Engineer: The target is a peptidase: MIESIQHKGLKLLWEKDNSSKIPATQILKIKMILTLLDSAINVEDMNFPGSGLHPLRGDLAGFWSVKVNGNYRLIFRFENENAFDVDYIDYH

The starting nanobody, numbered sequentially along its chain, is: EVQLVESGGGLVQPGGSLRLSCAASGRLSYVLMMAWYRQAPGKGRELVAGITRLGHIKYADSVKGRFTISRDNAKNTLYLQMNSLRPEDTAVYYCAAIILDDDDGNGENGILSMYWGQGTLVTVSS

Computed backbone of the complex, before any changes:
Amino acid sequence: MIESIQHKGLKLLWEKDNSSKIPATQILKIKMILTLLDSAINVEDMNFPGSGLHPLRGDLAGFWSVKVNGNYRLIFRFENENAFDVDYIDYH
Amino acid sequence: EVQLVESGGGLVQPGGSLRLSCAASGRLSYVLMMAWYRQAPGKGRELVAGITRLGHIKYADSVKGRFTISRDNAKNTLYLQMNSLRPEDTAVYYCAAIILDDDDGNGENGILSMYWGQGTLVTVSS
């Protein structure tokens, strides 16, 4: 279950169905990744082909990453069947 | 190209039972999740129960201990056994699936799609 969202645009999209702060070409894929994340019981439920699921290091240690498109990722902490601090970043 | 067809809805008295089915057909390349949602009149659509590709199951708190989700992968069918039904369970029940479409065998560029059934009405009333 998604318990917290850091990114303001994602929060508007998830909580209000307001896509105004999300690039139009990414809205559908982001919504689907968030829907799967909300249903996930184990982080491995996010490990589908093309997801690029992996843990992050350094300043983002403790986060997992899932590919949206190109260089953009959804990142999140995952603990006890819950997702925290969900964010949307440009990742090189 | 994917169709979900729900069945098993109807009128039942409080305390009764119903079993919903969702038959999936079409291009079922890689099913990541299947779930039941419901929508009561004048309310938003809410998750009732979901099952992931790896077999992990989640229930809404309001239905835990009363409802059981299951699936038959050989028949591509999702089930919801609803026991101890209450008037507040009255809603249209929708089957949903998240599917990765990997037509060319390249999972890296697969397309995530969400499909919905047309819904089946469950009414719990004396």

Analyst: Every structure and binding effect discussed here is a computational prediction, not a measurement.

Engineer: How does the binder substitution S113Y change affinity for the target?

Analyst: Probably leaves it unchanged. Serine at this CDR3 position only grazes the target's M32, and the much larger tyrosine does no more. S113 stays.

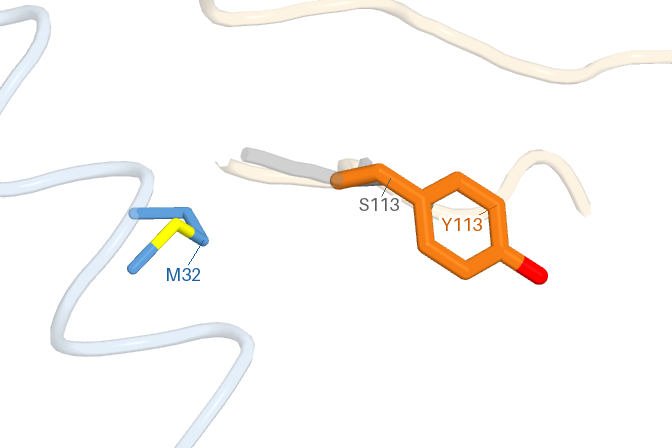
S113Y beside target M32, with the old side chain gray, the new one orange and the target's residues blue. Only one of the repeated predictions is pictured each time, with dashes for its possible hydrogen bonds; only those that persist from model to model count as bonds in the text.

Engineer: Is L100A a neutral change as far as binding goes?

Analyst: Yes, predicted to be neutral, so L100 stays. This CDR3 leucine rests against the target's P49, and alanine still reaches it, which suggests the extra carbons add little.

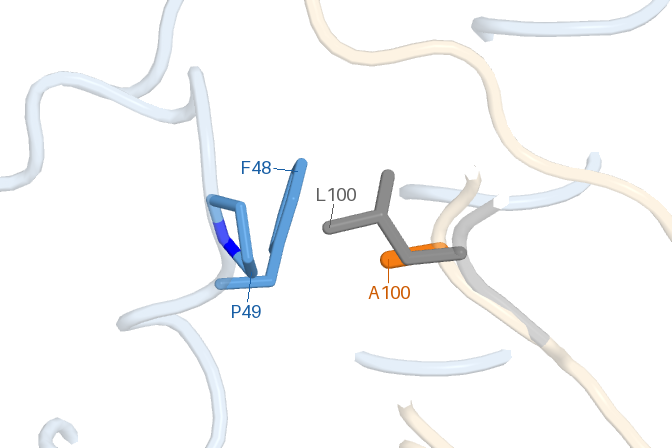
L100A with target F48 and P49.

Engineer: Any binding benefit from S113V?

Analyst: No predicted benefit, no harm. Valine is hydrophobic, like the target's M32, but it only skims that residue, as serine does. It isn't kept.

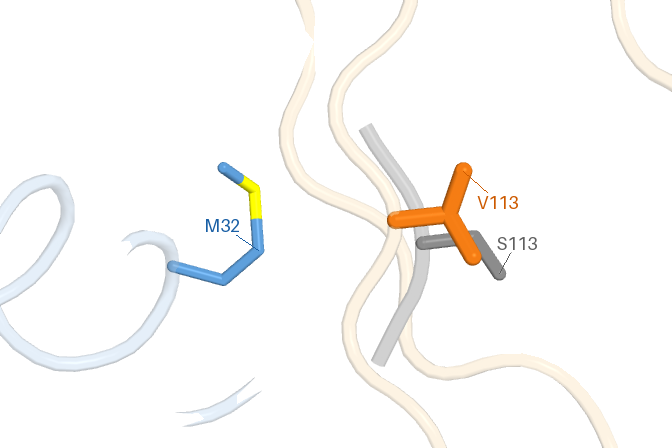
S113V with target M32.

Engineer: What does K58R do to affinity?

Analyst: Probably raises it a great deal. In CDR2, lysine lies against the target's I41 and hydrogen-bonds to the backbone of its D38. Arginine keeps both contacts, adds packing against target M1 and S39, and bonds to the backbones of target A40 and E81. Its broad guanidinium group can donate hydrogen bonds in several directions, which likely suits this cluster of backbone carbonyls. The K58R variant becomes the working design.

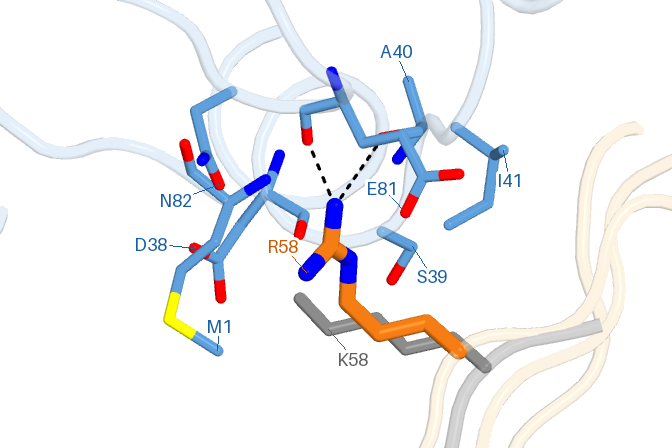
K58R with target M1, D38, S39, A40, I41, E81 and N82.

Engineer: Is L54H neutral for binding?

Analyst: No, it's predicted to be detrimental. The CDR2 leucine sits against the target's E44, whereas histidine only brushes target E44, D45 and N47. Lost packing may not be the whole reason, and the rigid, polar ring may simply fit less well. L54 stays.

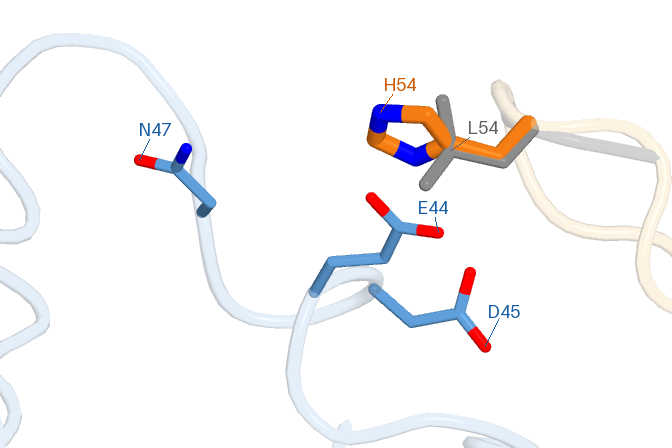
L54H with target E44, D45 and N47.

Engineer: Does binding gain anything from S113T?

Analyst: No gain or loss is expected. Threonine adds a methyl group but remains at the fringe of the target's M32. The working design keeps serine.

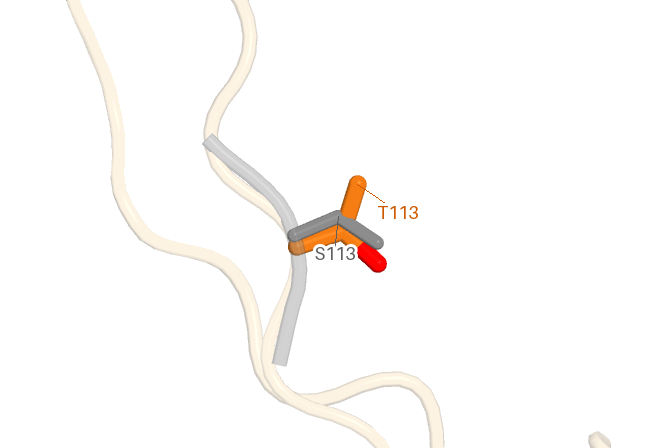
S113T, with no target residue close enough to be drawn.

Engineer: How does I98R change affinity?

Analyst: Probably lowers it sharply. This CDR3 isoleucine packs against T35 and L36 on a target helix, while arginine makes only glancing contact with them and with target S39. Elsewhere, binder R58 gains a salt bridge to target E81, and binder T52 and L100 pick up target I41 and F48, respectively. But binder L32, H56 and R58 lose their respective packing against target F48, D45 and M1. A long, charged side chain on a largely nonpolar patch seems to unsettle the whole fit, so I98 stays.

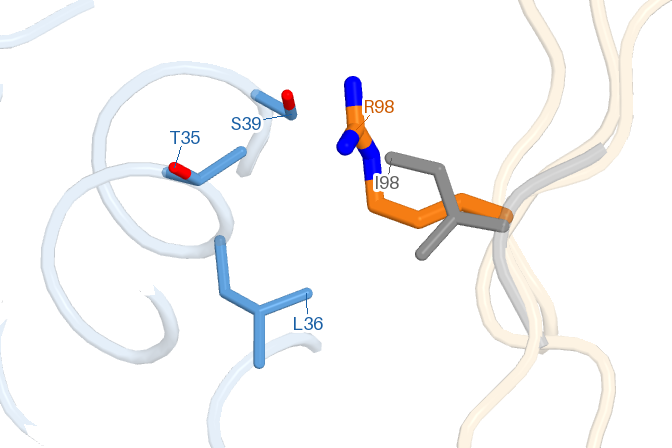
I98R with target T35, L36 and S39, the old binder laid onto the new pose.

Engineer: Is G107L a neutral substitution?

Analyst: No, it's predicted to be beneficial. Glycine has no side chain and hardly reaches the target's P49, whereas leucine packs against it. The binder's neighbouring E108 also comes to rest on P49 and hydrogen-bonds to the backbone of target G50. The gain may come both from covering the nonpolar proline ring and from seating this part of CDR3 better. L107 joins R58 in the working design.

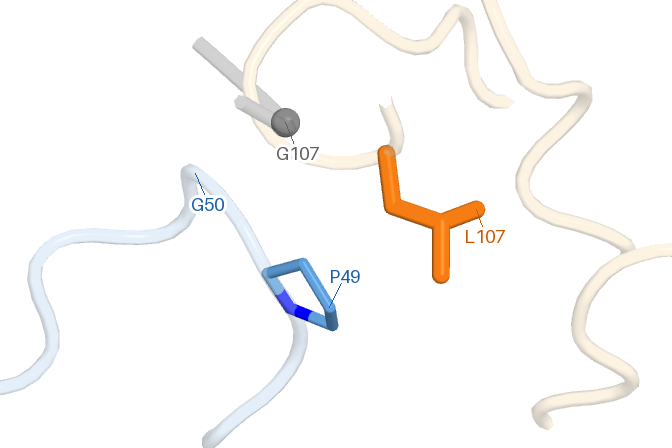
G107L with target P49 and G50.

Engineer: Any benefit from I57M?

Analyst: None predicted, and no harm. Although it sits between two CDR2 residues that engage the target, isoleucine scarcely meets target I41, and methionine is just as peripheral. I57 stays.

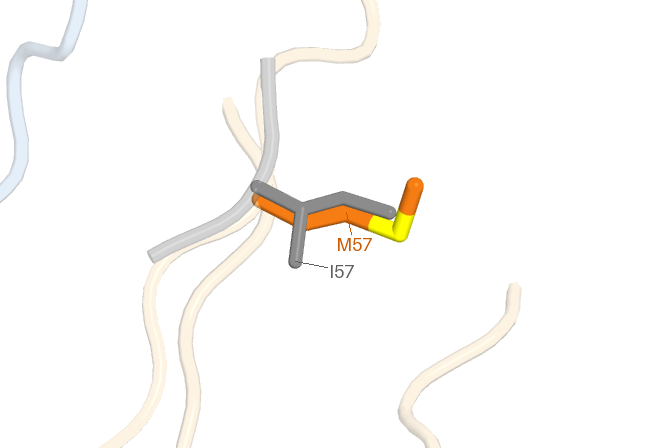
I57M, with no target residue near enough to be shown.

Engineer: What happens to affinity with T52Y?

Analyst: It probably falls a long way. The CDR2 threonine packs against the target's D45 and hydrogen-bonds to it. Tyrosine touches more, lying against target L36, S39, A40 and D45 and bonding to the backbones of L36 and A40, while binder R58 gains a bond to the backbone of target S39. Yet the hydrogen bond to D45 is gone. A small hydroxyl group paired with that acidic residue appears to be worth more, and the ring may also crowd the site. T52 stays.

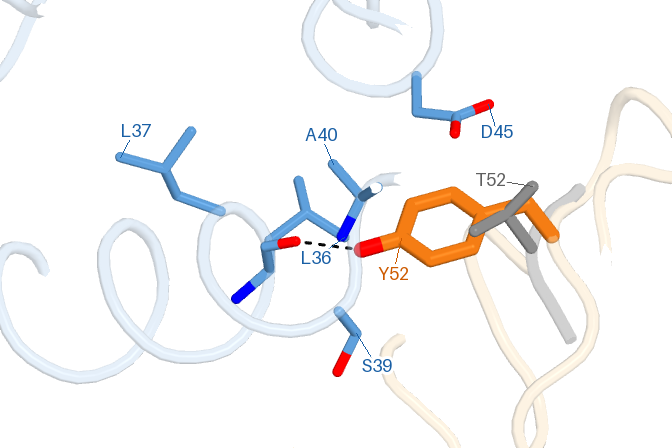
T52Y with target L36, L37, S39, A40 and D45.

Engineer: Is L54M neutral as far as binding goes?

Analyst: Yes, neutral in the prediction, so leucine stays. Methionine trades leucine's packing against target E44 for light contact with E44 and D45. Histidine also loosens that packing and fares worse, so these contacts don't explain the difference. A flexible, nonpolar side chain may be easier to accommodate.

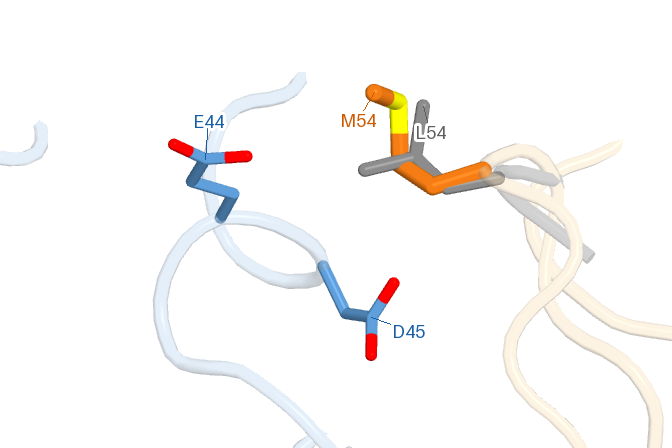
L54M with target E44 and D45.

Engineer: Any binding benefit from M33L?

Analyst: Yes, a predicted benefit. Both side chains sit against the target's S39 from CDR1, so the contacts offer no explanation. Leucine is branched and less flexible, and might fill the space at a smaller cost in mobility. This step adds L33 to the working design.

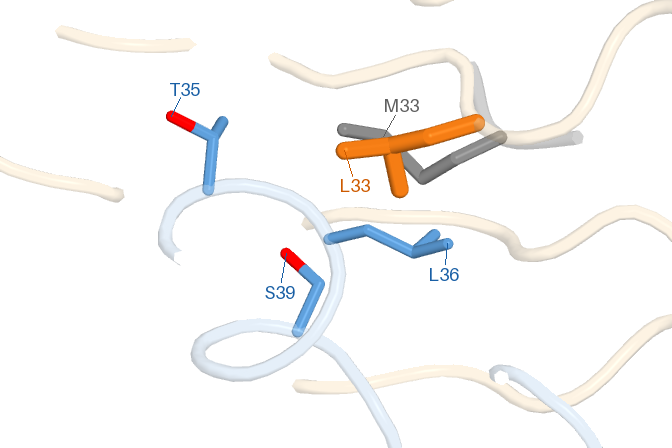
M33L with target T35, L36 and S39.

Engineer: How does L100W affect affinity?

Analyst: Probably leaves it about the same. Leucine packs against target P49 alone, while tryptophan spreads across target F48, P49 and G50. However, binder E108 loses its packing against P49 and its bond to the G50 backbone, so gains and losses may cancel. L100 stays.

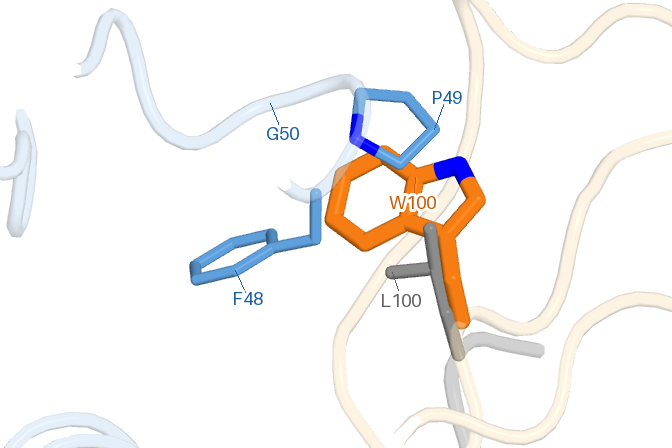
L100W with target F48, P49 and G50.

Engineer: Is T52K a neutral change?

Analyst: No, it's expected to weaken binding. Lysine still lies against the target's D45 but loses the hydrogen bond and, despite the opposite charges, forms no salt bridge. It packs against target S39 and bonds to that residue's backbone instead. Binder L47 also reaches S39, while binder M114 loses target T35. As with tyrosine, the missing bond to D45 is a likely cause, and threonine stays.

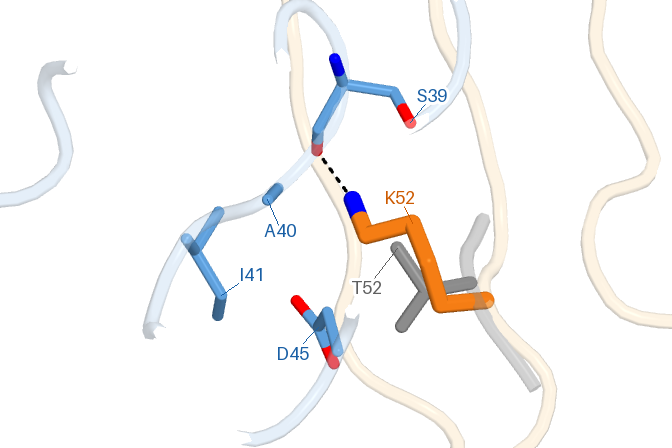
T52K with target S39, A40, I41 and D45.

Engineer: Does L32Y bring any benefit?

Analyst: None. It's a large predicted liability. The CDR1 leucine bridges the target's L36 and F48, whereas tyrosine leaves L36 and lies against F48 and P49. Binder Y30 and E108 both lose their packing against target P49, and E108 loses its bond to target G50. New contacts from binder L33 to target T35 and L36, and from binder I98 to target M32, don't compensate. The larger ring probably displaces its neighbours. L32 stays.

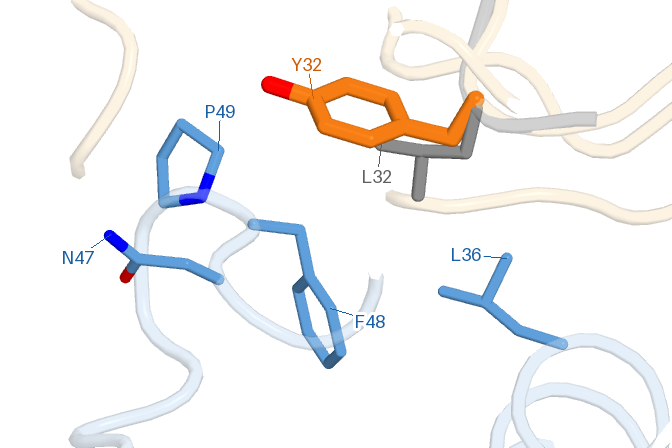
L32Y with target L36, N47, F48 and P49.

Engineer: How does E108Q change affinity?

Analyst: Probably leaves it unchanged. Glutamine preserves this CDR3 residue's packing against target P49 and its bond to the backbone of target G50, so the negative charge seems unnecessary. E108 stays.

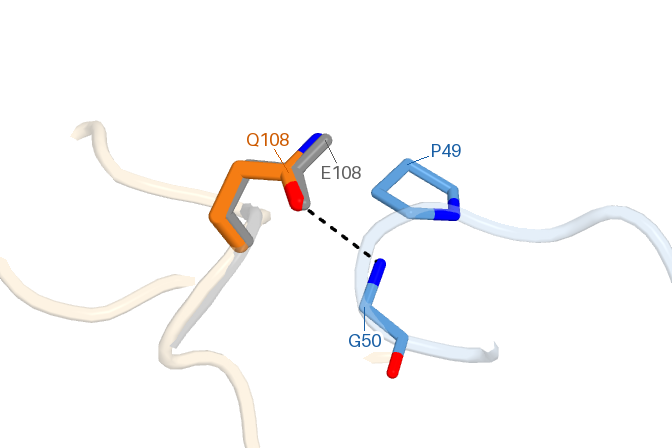
E108Q with target P49 and G50.

Engineer: Which design ranks best overall?

Analyst: The one carrying M33L, K58R and G107L, which is predicted to bind far better than the start: EVQLVESGGGLVQPGGSLRLSCAASGRLSYVLLMAWYRQAPGKGRELVAGITRLGHIRYADSVKGRFTISRDNAKNTLYLQMNSLRPEDTAVYYCAAIILDDDDGNLENGILSMYWGQGTLVTVSS

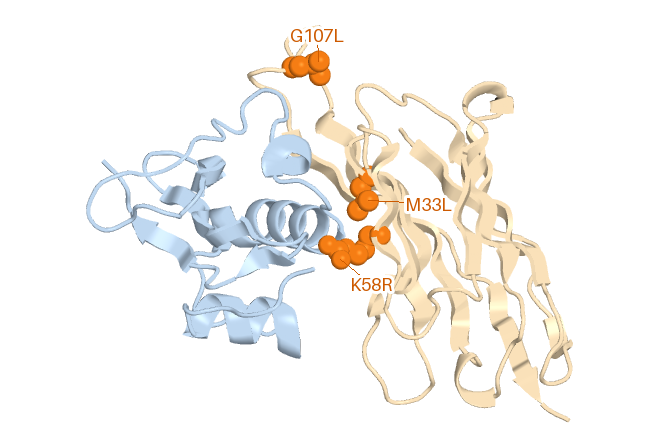
The whole final complex, with the target pale blue, the binder pale orange and the side chains that differ from the start as orange spheres.

Engineer: What does this target want from a binder?

Analyst: In CDR2, the predictions favor well-placed hydrogen bonds: arginine at 58 for the target backbone around A40 and E81, and a small threonine at 52 for target D45, which binder H56 also bonds to.

Elsewhere they favor branched, nonpolar side chains: leucine at 32 between target L36 and F48, leucine at 33 against target S39, isoleucine at 98 on target T35 and L36, and leucine at 107 over target P49. Binder position 54 accepts leucine or methionine, while 57, 100, 108 and 113 are indifferent to the substitutions tried. Binder Y30, H56, L112 and M114 also contact the target, but no step tests their importance.

The predictions disfavor tyrosine or lysine at 52, tyrosine at 32, arginine at 98 and histidine at 54. Extra contacts seem a poor trade when they cost the bond to target D45 or the nonpolar fit around target L36.